Nanobody recognition of a T cell receptor variable domain

A binder that meets the face of a β-sheet has to cover exposed nonpolar side chains while finding partners for the polar groups it takes out of water. The site studied here posed that problem on human T cell receptor alpha variable 36/delta variable 7, and the binder was a nanobody of 116 residues. All structures and outcomes below were computed, and none was measured in an experiment.

Target sequence: EDKVVQSPLSLVVHEGDTVTLNCSYEVTNFRSLLWYKQEKKAPTFLFMLTSSGIEKKSGRLSSILDKKELFSILNITATQTGDSAIYLCAVE

Starting nanobody: QLQLVESGGGLVQAGGSLRLSCTASGSTDFMGWFRQGPGKEREFVAYIDTSDGEPYYADSVKGRFTISRDNAKNTLYLQMNSLKSEDTAVYYCAAIYRGHGIRLVWGKGTRVTVSS

A model of the two together, with the target as the first chain:
């Protein structure tokens, strides 16, 4: 049975901290994983990951995928108040 | 599993127009278009929230592209006007739906080539 599980469910941090978000998956015929930021008006698409071990970066955000252990990490460094949002992973 | 079927790609002159279509086999929370140009990573183009129909666009296509949806047919459209050579890419329909977690599905892609 397919599963996609994110952790932590919620997190409170101080400005300047580093935040690590995890998405674990067990799906048939995995193809890609998308991290996005859900805001009131629209999602902001952050990273699409298809290969293990390749770190993607955009500003203060970075992400990697591990297809052997079936998870992805989203890191946010030097956190700011504007980073407060719901972060979601969608799995193909 | 949800399936997406795209059509409408082709060769078009710069300044011209093209309309892409994507039909979904079931319900979705979001539908949108991404594209992948030569030597580039797949990038966001436009999406529509299926609950309220509000469209959103990447800055590079605002004012030139229009996304819309026919809810009765589960079909997403992308009207592309004032096409530029930079718009040359494989265009992918994407959908996000809820199943066992938040799930993503991609179409096979449809090629758009803009000649100068």
């Amino acid at each position: 049975e397919d599963k996609v599980v994110q952790s932590p469910l919620s997190l409170v941090v101080h400005e300047g901290d580093t935040v690590t978000l995890n998405c674990s998956y067990e799906v048939t015929n995995f193809r890609s994983l998308l991290w996005y930021k859900q805001e009131k008006k629209a999602p902001t698409f952050l990273f699409m990951l298809t290969s293990s071990g390749i770190e993607k970066k955009s500003g203060r955000l970075s992400s990697i995928l591990d297809k052997k252990e079936l998870f992805s990490i989203l890191n946010i460094t030097a956190t700011q108040t504007g980073d407060s949002a719901i972060y979601l992973c969608a799995v193909e | 599993q949800l399936q997406l079927v795209e059509s409408g790609g082709g060769l078009v002159q710069a300044g011209g127009s093209l309309r892409l279509s994507c039909t979904a086999s079931g319900s979705t929370d979001f539908m949108g278009w991404f594209r992948q140009g030569p030597g580039k990573e797949r990038e966001f183009v436009a999406y529509i929230d299926t609950s309220d129909g509000e469209p959103y666009y990447a800055d590079s296509v605002k004012g030139r592209f229009t996304i819309s949806r026919d809810n009765a047919k589960n079909t997403l459209y992308l009207q592309m006007n004032s096409l530029k050579s930079e718009d040359t890419a494989v265009y992918y329909c994407a959908a996000i739906y809820r199943g066992h977690g938040i799930r993503l599905v991609w179409g096979k892609g449809t090629r758009v080539t803009v000649s100068s």

Numbering is sequential along each chain, not by an antibody scheme. In the starting model, binder I102 and L104 formed backbone hydrogen bonds with target V91, as neighbouring β-strands do. Binder F34 and F44 met target F45, and binder E41 formed a salt bridge with target K56. Each step made one replacement in the running best, initially the starting nanobody.

The first step was I102V. The isoleucine had rested against target L88 and A90. Predicted binding deteriorated versus the running best. No dependable arrangement of the complex emerged, but valine, one carbon shorter, may have reached that surface less well.

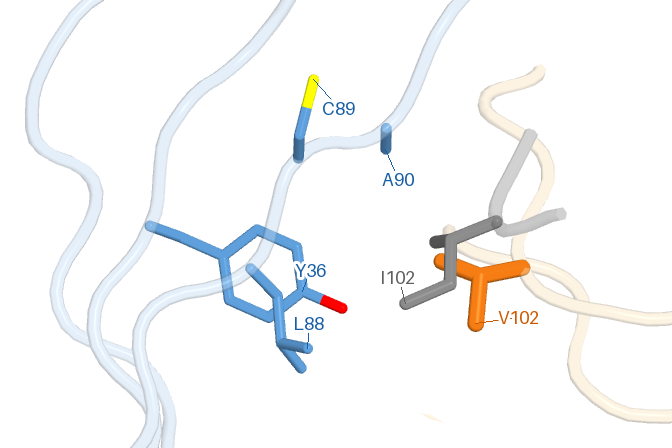
I102V, with the old side chain in gray, the new one in orange, and target Y36, L88, C89 and A90 in blue. Dashes in these pictures mark polar contacts in a single prediction; some don't hold up in repeat predictions, and the text doesn't count them.

L104R replaced a leucine that touched target L34, A90 and E92. In the prediction, it appeared to compromise binding severely. The nanobody could not be placed with confidence. Confining a charge beside L34 and A90 plausibly cost more than any attraction to E92 returned.

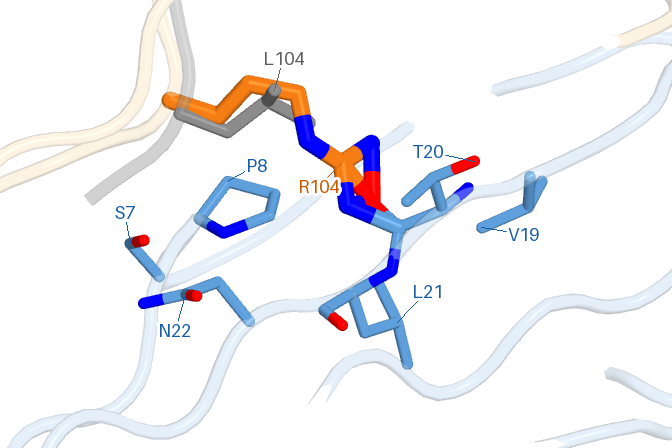
L104R, with the old binder overlaid on the new pose, near target S7, P8, T20 and L21.

I102N put an amide where isoleucine met target L88 and A90. Modelled affinity was neither appreciably gained nor lost, and isoleucine stayed. Asparagine gave up L88 but hydrogen bonded to target Y36 and the backbone of C89, while binder D52 gained a salt bridge with target K41. Polar bonds may have offset the lost nonpolar contact.

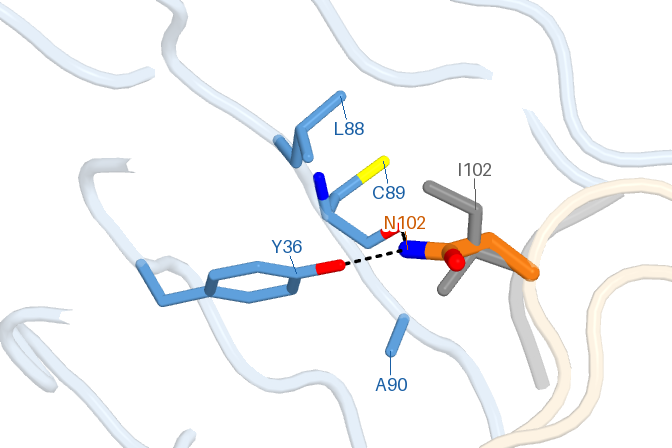
I102N beside target Y36, L88, C89 and A90.

L104Y exchanged the leucine lying against target L34, A90 and E92 for tyrosine. The variant was predicted to be a far weaker binder. Its placement was too uncertain for contacts to explain the result.

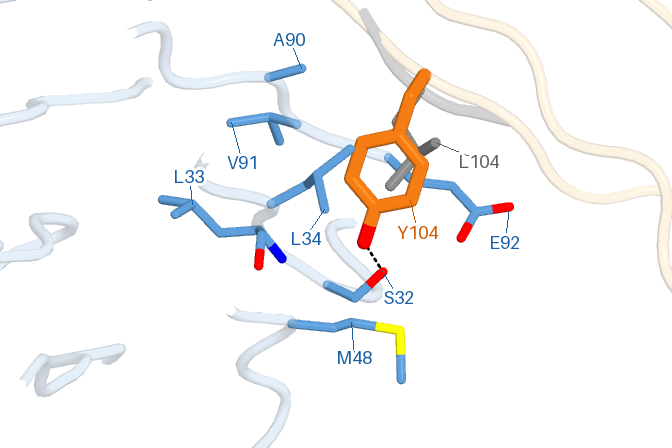
L104Y among target S32, L34, M48, A90 and E92.

R103W replaced an arginine that formed a salt bridge with target D2, touched V27 and hydrogen bonded to the V91 backbone. Computed binding deteriorated sharply. No reliable structure resulted, but tryptophan cannot form a salt bridge, and the loss of arginine's polar links was a likely cause.

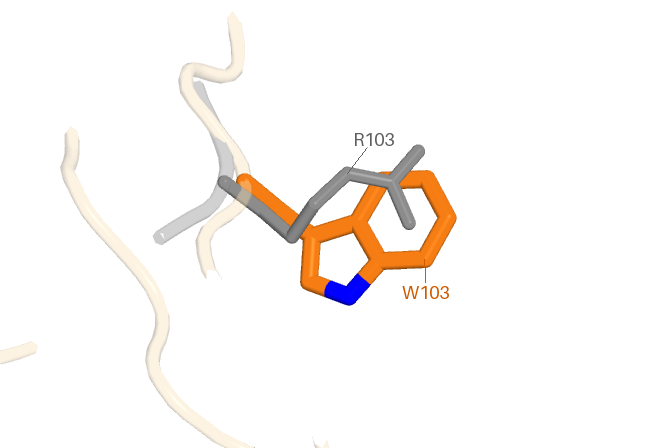
R103W, with the old binder overlaid on the new pose and no target residue near enough to draw.

F30H altered a phenylalanine that only grazed target Q38. It appeared to compromise predicted binding slightly. Histidine made the same marginal contact, leaving the difference unexplained.

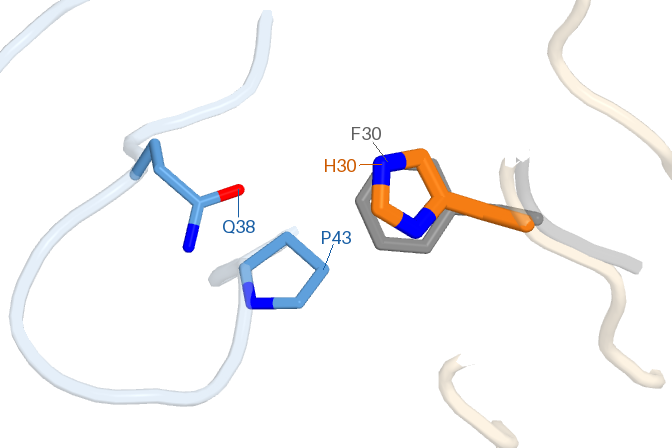
F30H near target Q38 and P43.

I102L moved the branch point of the side chain facing target L88 and A90. As a result, a little predicted affinity was gained, and this variant became the running best. Leucine kept both contacts and the backbone pairing with target V91. Its shape may have fitted more comfortably, although the unchanged partners could not establish this.

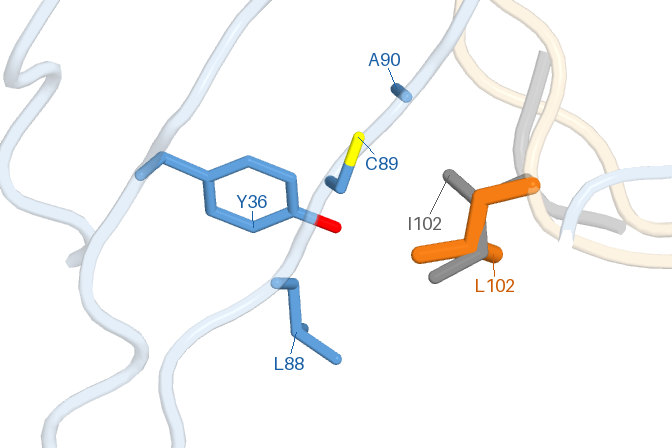
I102L beside target Y36, L88, C89 and A90.

L102W placed an indole where the new leucine touched target L88 and A90. The variant was modelled as an about equally effective binder, and leucine stayed. Tryptophan lost L88 but preserved A90 and the backbone pairing, suggesting that the position had room for bulk without rewarding it.

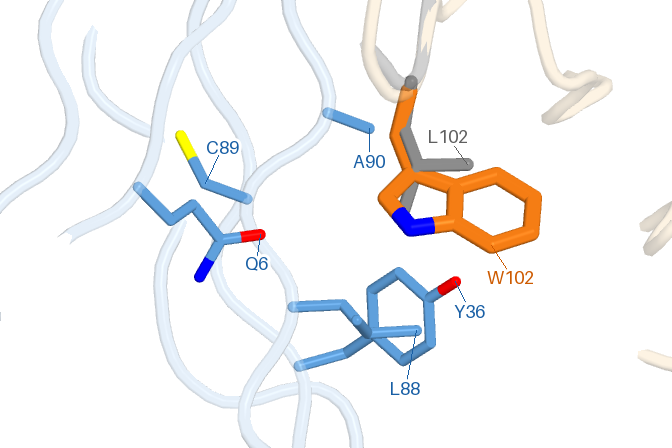
L102W among target Q6, Y36, L88, C89 and A90.

L102D introduced a carboxylate in place of leucine's contact with target L88 and A90. Predicted binding deteriorated greatly, and no trustworthy pose was found. Since the similarly sized asparagine had been tolerated, the likely penalty was stripping water from a full charge.

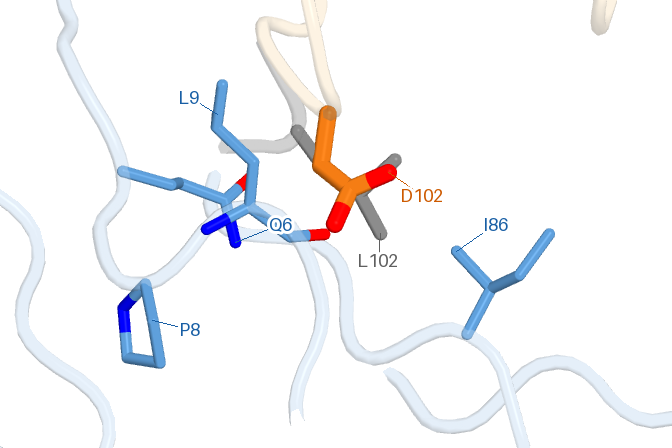
L102D, with the old binder overlaid on the new pose, near target Q6, P8, L9 and I86.

H100T changed a histidine that, in the running best, hydrogen bonded to target E1, touched K3 and paired its backbone with V4. The replacement appeared neutral in the prediction and was not kept. Threonine retained the V4 pairing and bonded to the backbone of target D2 instead of to E1, perhaps an even exchange.

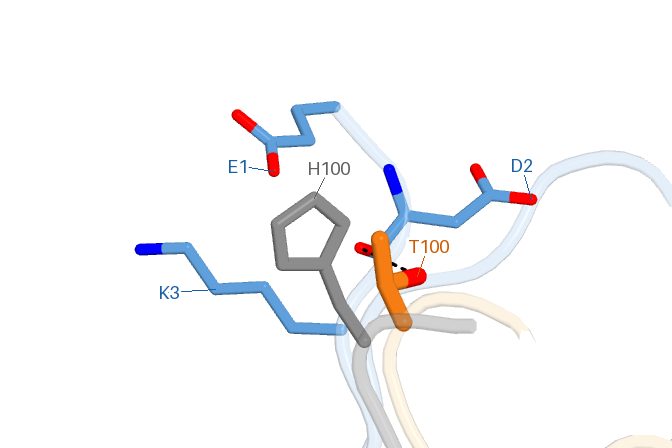
H100T beside target E1, D2 and K3.

L102P replaced the leucine that covered target L88 and A90 and paired with V91. Computed affinity was lost as a result. The pose was uncertain, but proline lacks an amide hydrogen and restricts the backbone, either of which could have disturbed strand pairing.

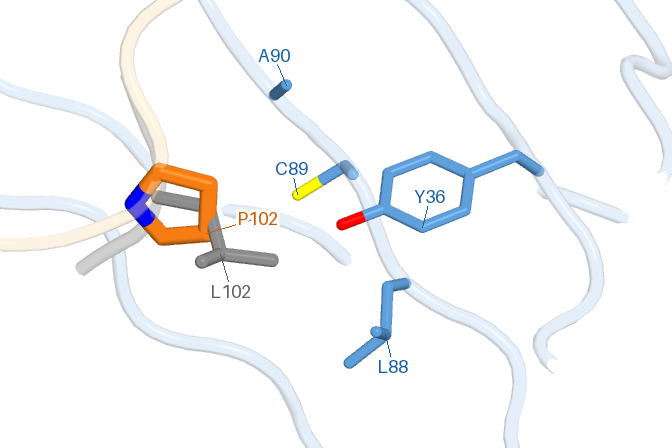
L102P beside target Y36, L88, C89 and A90.

L104Y was then made with leucine at binder position 102, a background in which L104 touched target A90 and E92. The variant was predicted to bind about as well as the running best and was not adopted. Tyrosine hydrogen bonded to target S32 and extended its contacts to L33 and L34, while binder Y56 lost its hold on target K41. The contrast with the earlier L104Y step suggested that tolerance for the ring depended on residue 102, which in a strand would point to the same side.

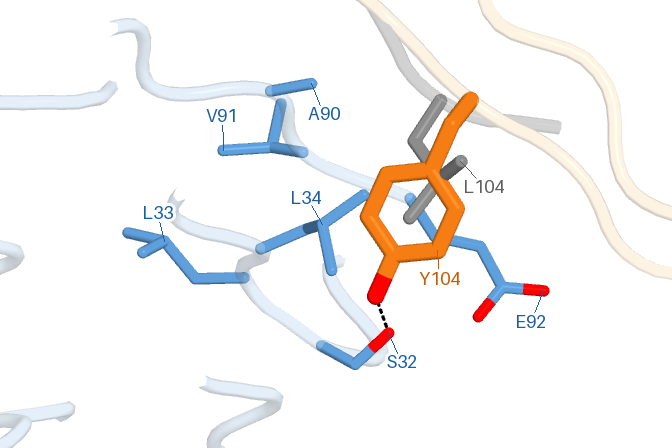
L104Y among target S32, L33, L34, A90 and E92.

H100S substituted serine for the histidine lying against target E1 and K3. Predicted binding improved, and the replacement joined I102L in the running best. Serine hydrogen bonded to the backbone of target D2 and kept the V4 pairing. Threonine had made the same bonds without benefit, so they alone did not explain the gain; serine's lack of a branch may have eased the fit.

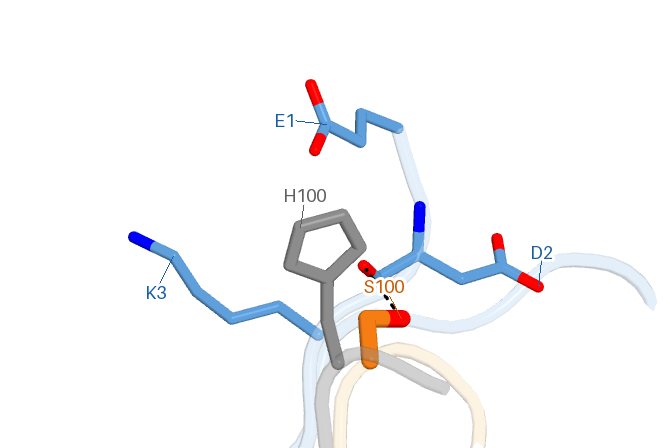
H100S beside target E1, D2 and K3.

S100E removed the hydroxyl of the serine bonded to the target D2 backbone. It appeared neutral for modelled binding, and serine stayed. Glutamate kept the V4 pairing and lay along target E1 and K3. The added contact may have balanced repulsion from E1.

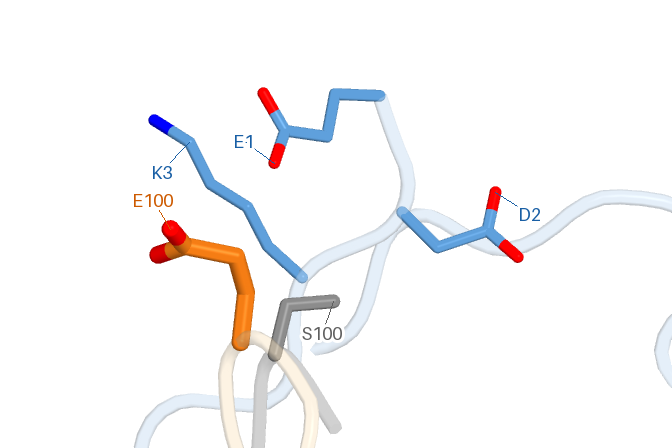
S100E beside target E1, D2 and K3.

G101V added a side chain to a glycine that just brushed target V4. Predicted affinity was probably lost. Valine touched target D2, K3 and V4, but binder Y56 separated from target K41 and A42. Making room for it may have shifted the nanobody at a cost elsewhere.

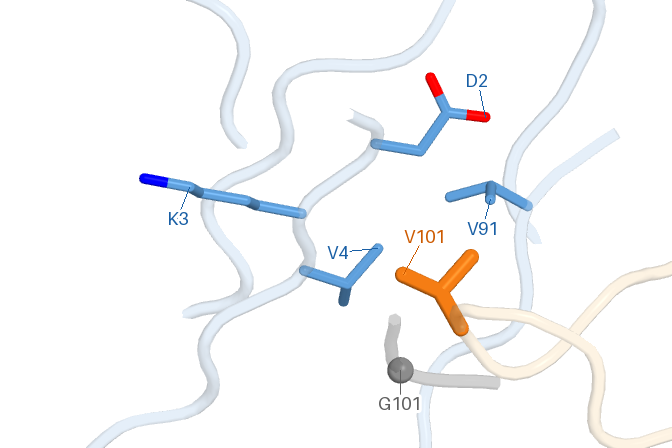
G101V among target D2, K3, V4 and V91.

S100R put arginine in place of the serine bonded to target D2 and V4. The variant was computed to be probably a weaker binder. Arginine kept the V4 pairing and lay against target K3, where like charges may have been unfavourable. The salt bridge from binder E41 to target K56 also disappeared.

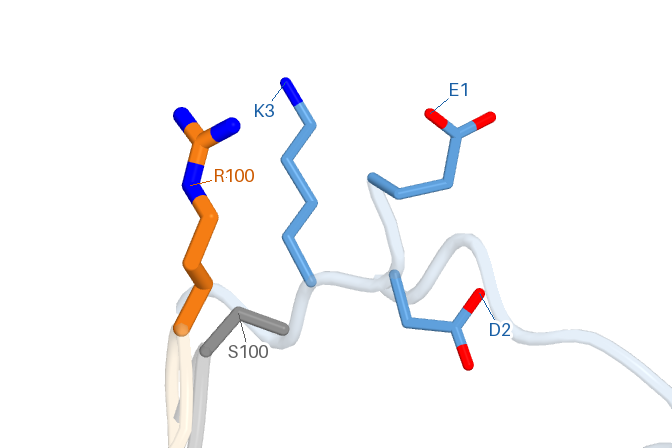
S100R beside target E1, D2 and K3.

Y47M replaced a tyrosine resting on target P43 and F45. Predicted binding improved over the running best, and methionine was kept. It retained both contacts and also reached target Y36 and T44. Binder E54 gained a backbone hydrogen bond with target K41, binder Y56 moved from target K41 and A42 toward T44, and binder F34 reached target M48. A flexible nonpolar chain probably let these surfaces settle together better than the rigid ring had.

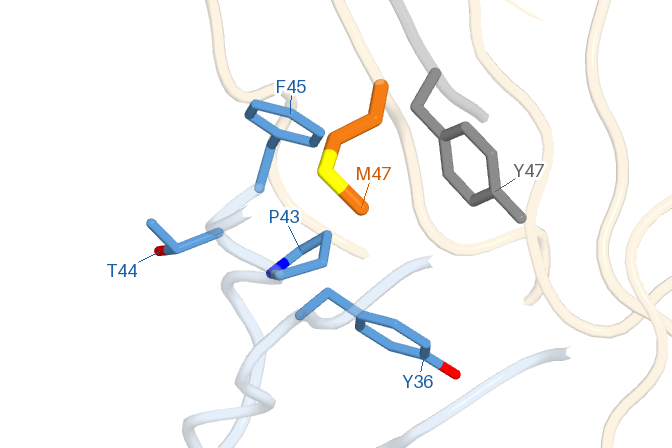
Y47M among target Y36, P43, T44 and F45.

The best design overall carried Y47M/H100S/I102L. It was predicted to bind far better than the starting nanobody, with moderate confidence in the modelled interface.

Final nanobody: QLQLVESGGGLVQAGGSLRLSCTASGSTDFMGWFRQGPGKEREFVAMIDTSDGEPYYADSVKGRFTISRDNAKNTLYLQMNSLKSEDTAVYYCAAIYRGSGLRLVWGKGTRVTVSS

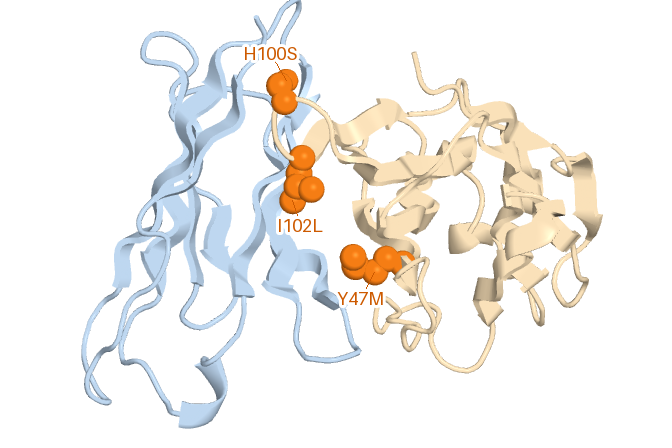
The whole final complex, with the target in pale blue, the binder in pale orange, and side chains that differ from the start as orange spheres.

The predictions favoured a binder that paired its backbone with target V91 through positions 102 and 104, and with target V4 through position 100. Position 102 did best with leucine and tolerated asparagine or tryptophan, but not valine, proline or aspartate. Arginine at 103 supplied a partner for target D2 that tryptophan could not. Leucine was the dependable choice at 104, where arginine was strongly disfavoured and tyrosine depended on context. Serine suited 100, with glutamate comparable, while arginine there and valine in place of G101 were probably best avoided. Around target P43, T44 and F45, the models favoured flexible nonpolar contact from binder M47, supported by the binder's aromatic F34, F44 and Y56.